Student: What surface does this nanobody cover on its target, a cupin domain-containing protein from an Acidimicrobiia bacterium?

The target sequence is: MPVIRLEEMPEIAQTGPGLDTIIMKKVIGSSKSDPSFTGPDDTSSLSITHVRVWGQLRRTICNESDRVLFIVEGGGVALVGYEPPQGFKSGDFILIPKGTPYECEGDFTYLVINSPAYREGTDFPA

The starting nanobody is: QVQLQESGGGLVQPGGSLRLSCAASGTILSTDNLGWYRQAPGKERELVASISSDGIARYAESVEGRFTISRDNVKNTLYLQMNSLKPEDTAMYYCRDWEDASWGQGTQVTVSS

Predicted structure:
């Protein structure tokens, strides 16, 4: 199906300490490399996940994929690599090259676009 | 340069109320995404309330129904109304304008008999 409807994608909820909330809907990806992807089309060249965050995305690093976060709504602060903290809001893009640690905090919704597609087990604490 | 000044904390008995204020200079709060955090001794800073640029408010489960976040565009001020206060609400409270990545000095809230 060339049109993928977000409201039809299953929610995957992760709740962190201190009331952090992360709710994901995996829209495009590879079921071969990511068992939690159950979407209708399957590709290894990129993945796209819709993510809702209230609180903190704790610092992480992925050595396999470049990432772009597109901020759909809300706002927060990002620390990417060793750059000074930067605020973000709806309409902003955050580039995270492979091998670059990053963290975010706030109340926001974003699309994470990975190239190549996200592979389970490749995000590590940094 | 953005500056945030929290005020309105104090000592209050359980069940009491306080209203915290966050006055801003160098930014206009009415279009920003904003939050209130708190930090109790020995604990990490935690988000307790947020209000989006579109005016949608969200709350930590532990304070929902008791706390209300709001802003006054005329005064360029963010508020946190805290009702039915409990000893576990004791903390230093901070406002945050996420678009400017800054922290204020905080205001102490102490709930004890």
């Amino acid at each position: 199906m060339p049109v993928i409807r977000l409201e039809e994608m299953p929610e995957i909820a992760q709740t962190g300490p201190g009331l952090d909330t992360i709710i994901m809907k995996k829209v495009i990806g590879s079921s071969k490399s990511d068992p939690s992807f159950t979407g209708p089309d399957d590709t290894s060249s990129l993945s796209i996940t819709h993510v809702r965050v209230w609180g903190q995305l704790r610092r992480t690093i992925c050595n396999e994929s470049d990432r772009v976060l597109f901020i759909v709504e809300g706002g927060g602060v990002a620390l990417v690599g060793y750059e000074p903290p930067q605020g973000f809001k709806s309409g902003d893009f955050i580039l995270i090259p492979k091998g670059t640690p990053y963290e975010c905090e706030g109340d926001f919704t974003y699309l994470v676009i990975n190239s190549p597609a996200y592979r389970e087990g490749t995000d590590f604490p940094a | 340069q953005v500056q945030l000044q929290e005020s309105g904390g104090g000592l209050v008995q359980p069940g009491g109320s306080l209203r915290l204020s966050c006055a801003a200079s160098g930014t206009i709060l009415s279009t920003d995404n904003l939050g209130w955090y708190r930090q109790a001794p020995g604990k990490e800073r935690e988000l307790v309330a947020s209000i989006s640029s579109d005016g949608i408010a969200r709350y930590a489960e532990s304070v929902e129904g008791r706390f209300t976040i709001s802003r006054d565009n005329v005064k360029n001020t963010l508020y946190l109304q805290m009702n039915s206060l409990k000893p576990e609400d004791t903390a230093m409270y901070y406002c945050r304008d996420w678009e400017d990545a800054s922290w204020g000095q905080g205001t102490q809230v102490t709930v004890s008999s």

Tutor: It covers several strands and nearby loops, where glycines lie among charged side chains and a tryptophan. All structures and changes in binding discussed here are computed, and none has been checked by experiment. Numbering is sequential along each chain, with no antibody scheme.

Student: With the starting design as the parent, what happens on changing binder Asn33 to Tyr and Arg58 to Asn?

Tutor: Predicted affinity decreases sharply. In the parent, Asn33 in CDR1 hydrogen-bonds to the backbone of target Gly74. Arg58 in CDR2 forms a salt bridge with target Asp107 and rests against Arg52 and Trp54. The mutant has no reliable docked position, so the blame cannot be divided.

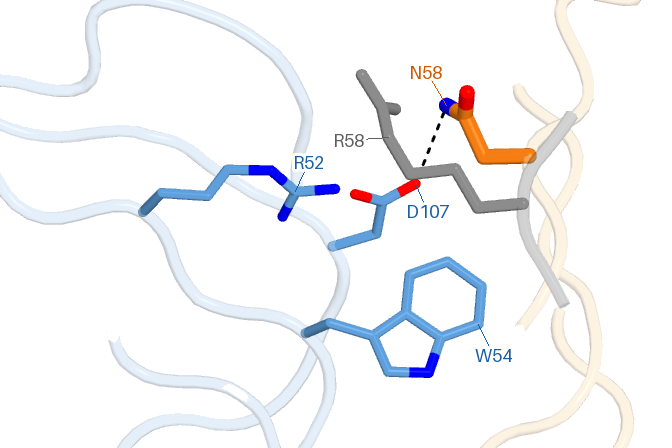
Binder Arg58 to Asn near target Arg52, Trp54 and Asp107, with the old side chain gray, the new one orange and target residues blue. In every panel, a dashed line is a polar contact in that particular model; some don't hold up in repeat predictions, and the text doesn't count them.

Student: What about binder Thr31 to Ile with Ile56 to Thr?

Tutor: That mutant scores below the parent. Neither position, in CDR1 and CDR2 respectively, keeps steady contact with the target before or after. Binder Asn33 does lose its hydrogen bond to target Gly74 and its contact with Gly75, which suggests an indirect effect on loop shape.

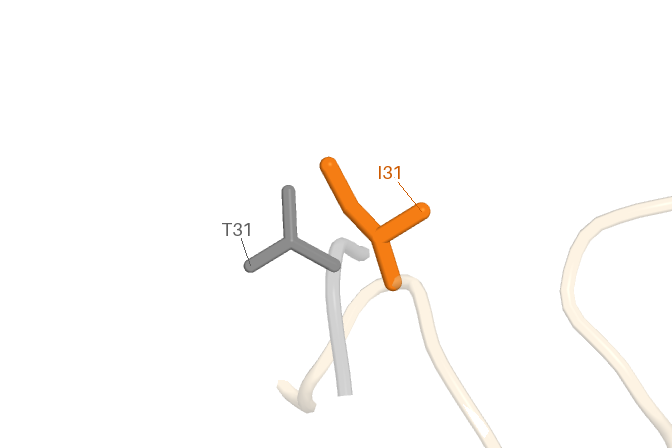
Binder Thr31 to Ile, with no target residue close enough to draw.

Student: And binder Ser50 to Phe?

Tutor: It comes out far behind in the prediction. The small hydroxyl of Ser50, in CDR2, hydrogen-bonds to target Trp54 and Asp107. Phenylalanine cannot make those bonds and is probably too bulky, though the mutant's placement is too uncertain to show this.

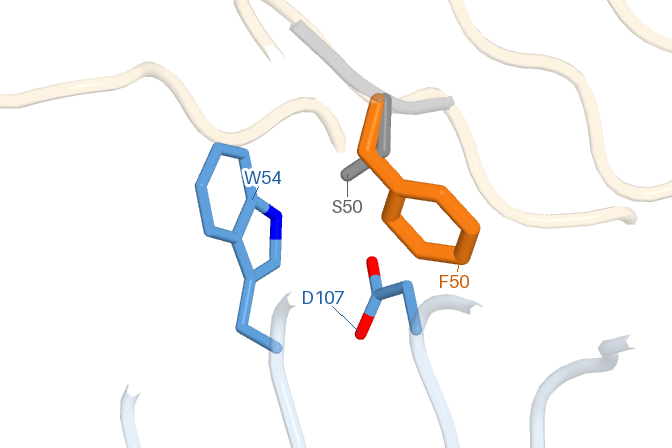
Binder Ser50 to Phe, laid onto the parent's pose beside target Trp54 and Asp107.

Student: How does binder Tyr59 to Ile with Trp98 to Lys fare?

Tutor: It scores far below the parent, with no dependable pose. Tyr59 in CDR2 only grazes target Trp54, whereas Trp98 in CDR3 lies across target Gly75, Gly76, Gly106 and Asp107. Glycines leave backbone exposed, which should suit a flat ring better than a flexible, charged lysine, but either replacement could contribute.

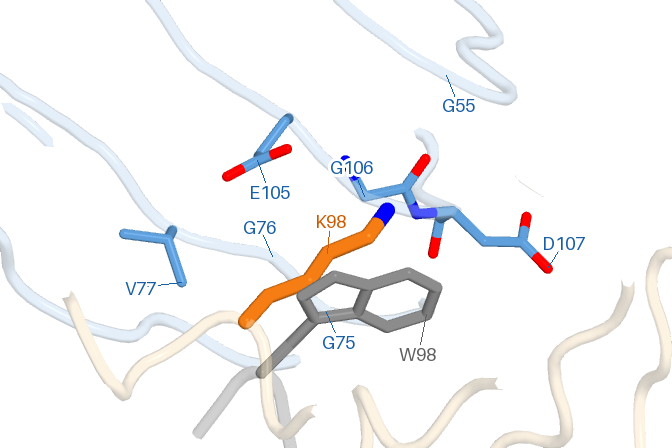
Binder Trp98 to Lys, laid onto the parent's pose near target Gly75, Gly76, Gly106 and Asp107.

Student: Suppose binder Ser50 to Phe comes with Glu99 to Leu?

Tutor: Predicted affinity decreases steeply, and the docking is uncertain. Glu99 in CDR3 normally leans on target Lys89, and leucine removes its complementary charge. Phe50 is already a large setback alone, so this says little about leucine.

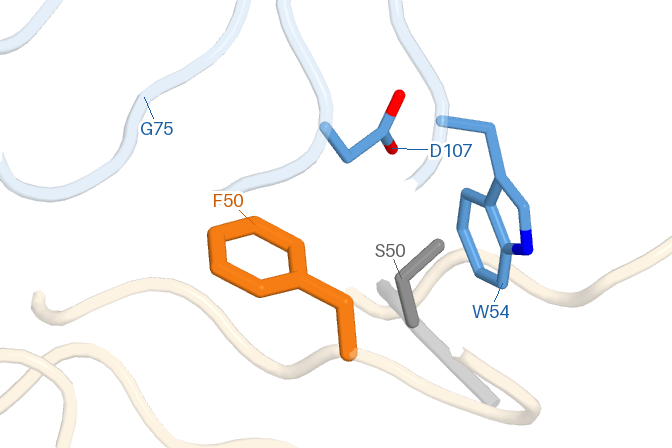
Binder Ser50 to Phe near target Trp54, Gly75 and Asp107.

Student: What does binder Ser50 to Leu do?

Tutor: It also comes out far behind in the prediction, without a trustworthy pose. Leucine is smaller than phenylalanine, yet its side chain likewise offers no hydrogen bond to target Trp54 or Asp107.

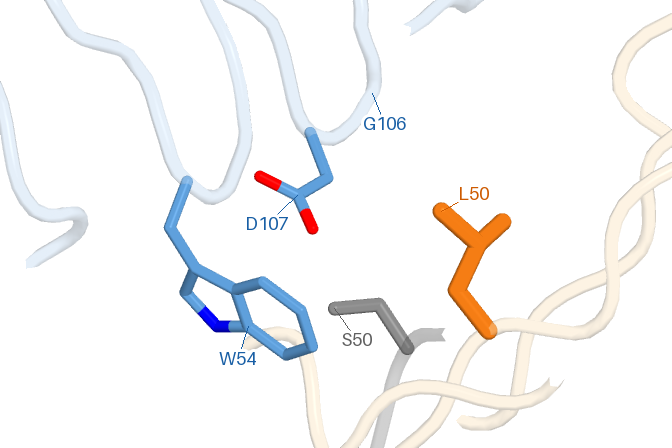
Binder Ser50 to Leu near target Trp54, Gly106 and Asp107.

Student: And binder Asn33 to Tyr by itself?

Tutor: Predicted affinity decreases. Tyrosine touches target Gly74 and Asp107, but gives up the hydrogen bond to the Gly74 backbone and the contact with Gly75. A short amide seems to fit this exposed backbone better than a large ring.

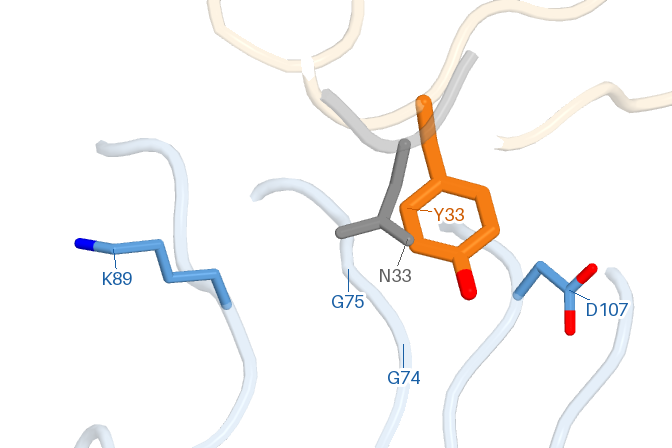
Binder Asn33 to Tyr near target Gly74, Gly75, Lys89 and Asp107.

Student: How about binder Ser50 to Ile?

Tutor: The mutant scores far below the parent and cannot be placed with confidence. A branched hydrocarbon replaces the hydroxyl that bonds to target Trp54 and Asp107, plausibly crowding the site and depriving the aspartate of a polar partner.

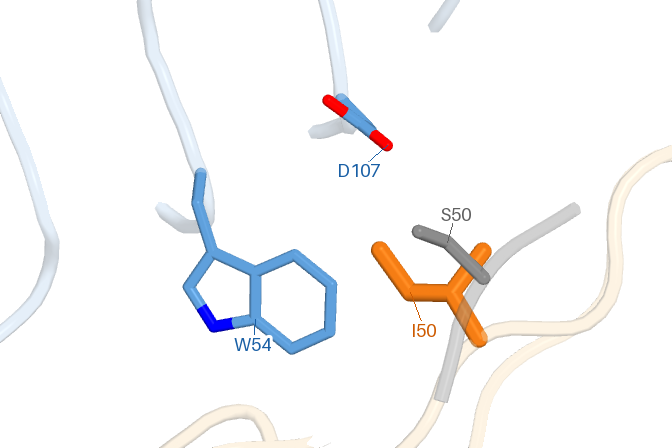
Binder Ser50 to Ile beside target Trp54 and Asp107.

Student: What follows from binder Ser50 to Gly with Arg58 to Met?

Tutor: Predicted affinity decreases greatly, and no convincing pose emerges. Glycine lacks the hydroxyl and methionine the charge, so both polar links to target Asp107 are removed. Small size at position 50 does not suffice in this pair, though the individual effects are unknown.

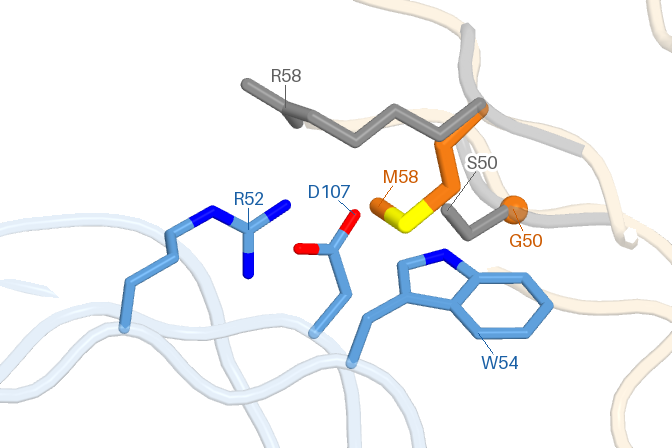
Binder Ser50 to Gly and Arg58 to Met, laid onto the parent's pose near target Arg52, Trp54 and Asp107.

Student: And binder Arg58 to Lys with Glu99 to Gln?

Tutor: That pair comes out behind in the prediction. Lysine keeps the salt bridge to target Asp107 and avoids the like charge of target Arg52. Glutamine leaves target Lys89 and only brushes Gly76 and Gly87. Nearby contacts shift too: binder Asn33 loses its backbone hydrogen bond, and binder Trp98 leaves target Gly75. Preserving the salt bridge is apparently not enough.

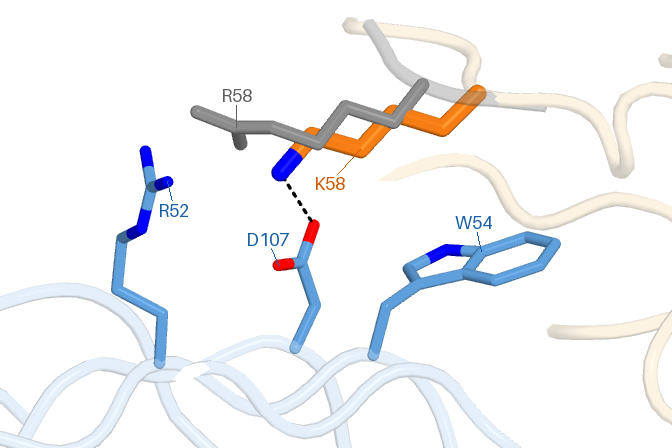
Binder Arg58 to Lys near target Arg52, Trp54 and Asp107.

Student: What about binder Asn33 to Lys with Ser50 to Phe?

Tutor: It scores far below the parent, with no reliable docking. Both the amide that bonds to target Gly74 and the hydroxyl that bonds to target Trp54 and Asp107 are gone. Given how Phe50 fares alone, lysine's share is unclear.

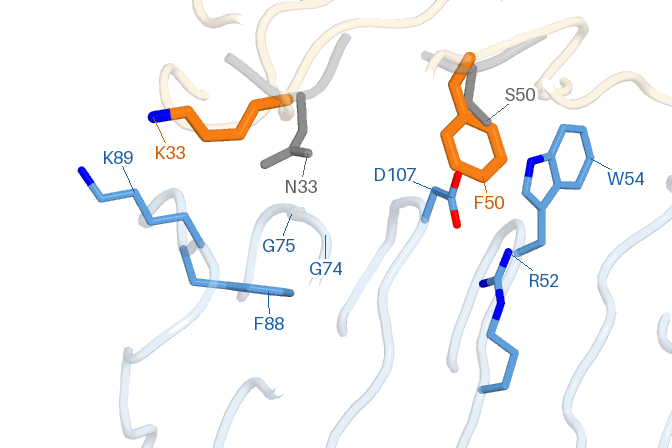
Binder Asn33 to Lys and Ser50 to Phe, laid onto the parent's pose near target Trp54, Gly74, Gly75 and Asp107.

Student: What happens with binder Leu34 to Met?

Tutor: Predicted affinity increases, and this mutant becomes the parent. Neither side chain at this CDR1 position steadily touches the target, so contacts do not explain the gain. Methionine might alter the packing inside the nanobody.

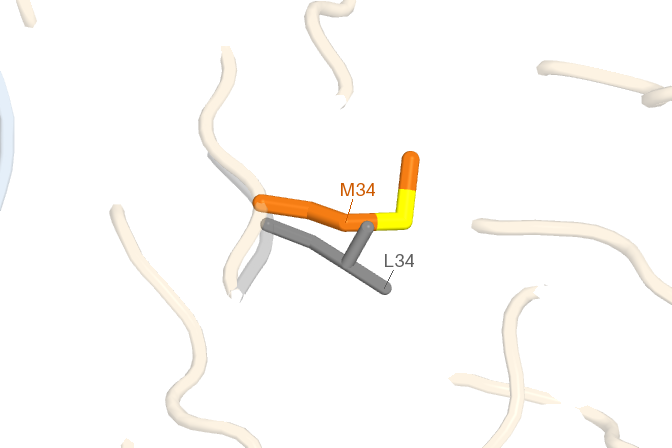
Binder Leu34 to Met, with no target residue close enough to draw.

Student: With Met34 in place, what does binder Trp98 to Phe do?

Tutor: Predicted affinity is about unchanged, so the parent stays. Phenylalanine still covers target Gly75, Gly76 and Gly106, while losing tryptophan's contacts with Val77 and Asp107. Covering the glycines appears to be the ring's main job.

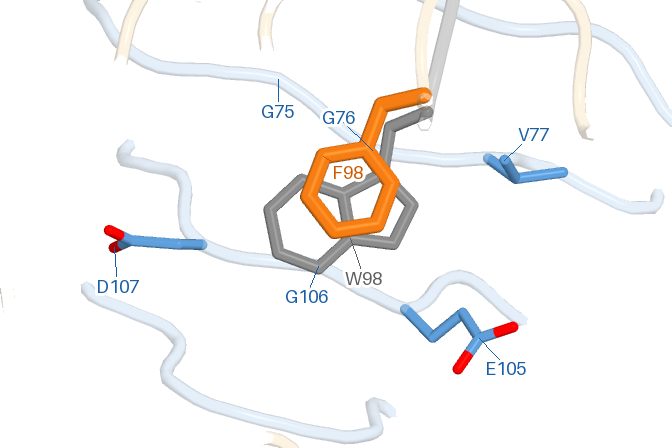
Binder Trp98 to Phe near target Gly75, Gly76, Val77, Gly106 and Asp107.

Student: And binder Glu99 to Asp?

Tutor: It scores about level with the parent and is not kept. Here glutamate only skims target Gly87 and Lys89, and aspartate skims those and Phe88. Shortening a loosely engaged side chain while keeping its charge seems to matter little.

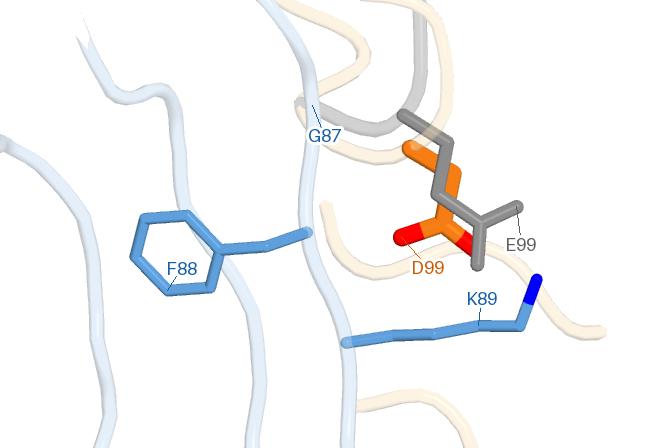
Binder Glu99 to Asp near target Gly87, Phe88 and Lys89.

Student: How does binder Ser52 to Leu with Trp98 to Phe fare?

Tutor: It comes out ahead in the prediction, and both replacements enter the parent. Ser52 in CDR2 has no steady target contact, but leucine reaches target Gly74 and Asp107. Phe98 covers the same glycines as tryptophan, and binder Leu47 gains contact with target Gly55. Since Phe98 alone is neutral, leucine's added packing is the likelier cause.

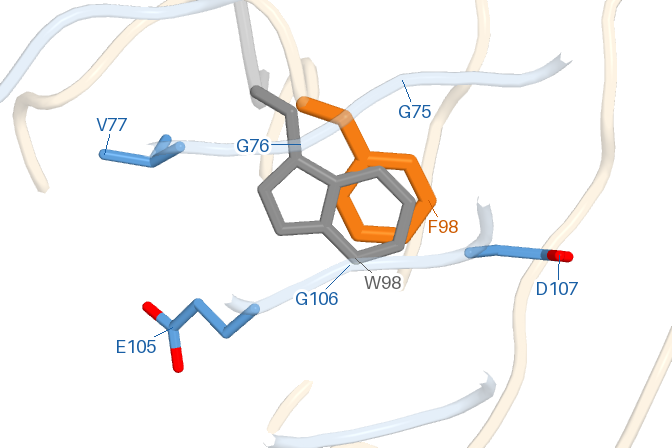
Binder Trp98 to Phe beside target Gly75, Gly76 and Gly106.

Student: What about binder Leu52 to Thr with Glu99 to Tyr?

Tutor: Predicted affinity decreases. Threonine loses leucine's hold on target Gly74 and Asp107. Tyrosine lies against target Gly87, Phe88 and Lys89, where glutamate meets only Lys89, and binder Asn33 loses its backbone hydrogen bond. Broader contact at position 99 does not rescue this pair.

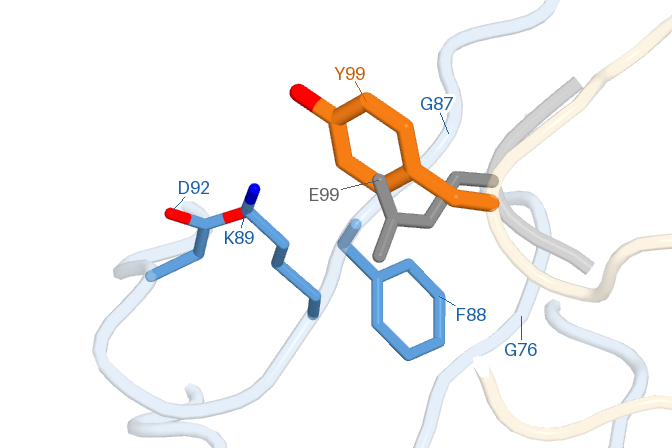
Binder Glu99 to Tyr near target Gly87, Phe88 and Lys89.

Student: And binder Leu52 to Thr alone?

Tutor: That scores below the parent too. Position 52 no longer reaches target Gly74 and Asp107, and binder Leu47 parts from target Gly55. Like serine, threonine is short and polar, which supports the inference that leucine helps through its longer nonpolar reach.

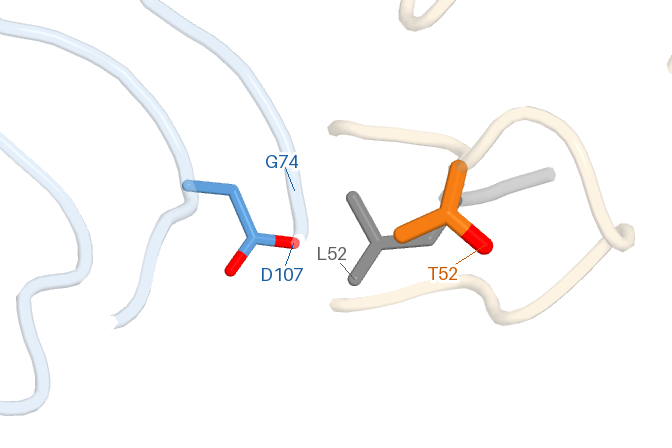
Binder Leu52 to Thr near target Gly74 and Asp107.

Student: What comes of binder Asn33 to Trp with Ser50 to Gln?

Tutor: The mutant comes out far behind in the prediction and docks differently. Trp33 leaves target Gly74 for Gly76, Val77, Glu105 and Gly106. Gln50 hydrogen-bonds to the target backbone at Gly75 and Asp107, without serine's bond to Trp54. The larger side chains may not fit the original arrangement.

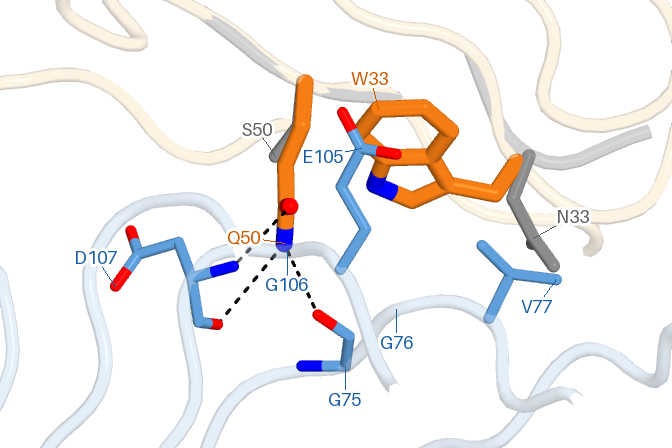
Binder Asn33 to Trp and Ser50 to Gln, with the parent laid onto the new pose near target Gly75, Gly76, Val77, Glu105, Gly106 and Asp107.

Student: And binder Leu29 to Ile with Glu99 to Asp?

Tutor: Predicted affinity increases, and both replacements are kept. Position 29 in CDR1 has no steady target contact either way. Asp99 trades glutamate's packing against target Lys89 for light touches on Gly87, Phe88 and Lys89. Binder Tyr37 gains a hydrogen bond to target Glu105, while binder Asn33 loses its packing against target Gly74. Asp99 is neutral in an earlier parent and Ile29 is never tried alone, so the credit remains uncertain.

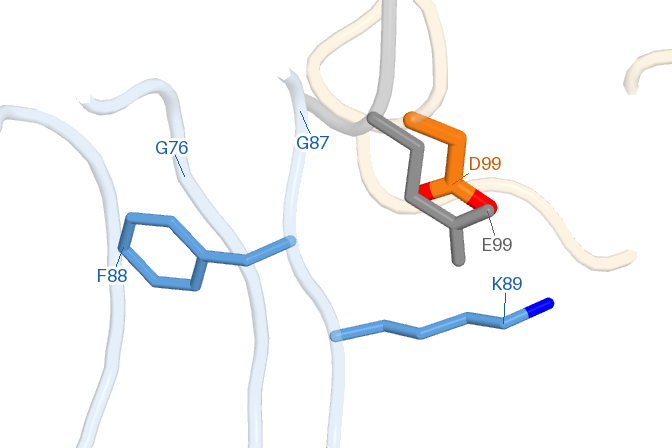
Binder Glu99 to Asp near target Gly76, Gly87, Phe88 and Lys89.

Student: Which design is best overall?

Tutor: That mutant, which comes out far ahead of the start in the prediction and has a confidently modelled interface. It carries Leu29 to Ile, Leu34 to Met, Ser52 to Leu, Trp98 to Phe and Glu99 to Asp.

Its sequence is: QVQLQESGGGLVQPGGSLRLSCAASGTIISTDNMGWYRQAPGKERELVASILSDGIARYAESVEGRFTISRDNVKNTLYLQMNSLKPEDTAMYYCRDFDDASWGQGTQVTVSS

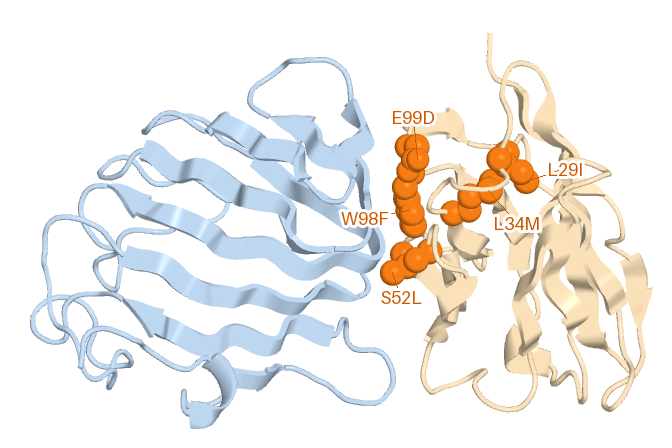
The final complex, with the target pale blue, the binder pale orange and side chains that differ from the start as orange spheres.

Student: So what does this target want from a binder?

Tutor: The predictions favor well-fitted polar contacts with packing around them. Target Asp107 and Trp54 are served by a small hydroxyl at binder position 50 and an arginine at 58. The glycine-rich surface suits binder Asn33 for a backbone hydrogen bond, Leu52 for nonpolar reach, and an aromatic ring, Phe or Trp, at 98.

The binder's framework also takes part, though no replacement probes those contacts. Binder Leu47 and Ala60 rest on target Trp54, binder Glu44 pairs with target Arg58, and binder Tyr37 joins Arg96 of CDR3 in engaging target Glu105. Binder Met34, and Ile29 together with Asp99, are favored for less clear reasons.

The predictions argue against bulky or hydrophobic side chains at binder position 50, large rings at 33 and short polar residues at 52. On the weaker evidence of paired replacements, they also discourage removing the positive charge at 58 or putting lysine at 98.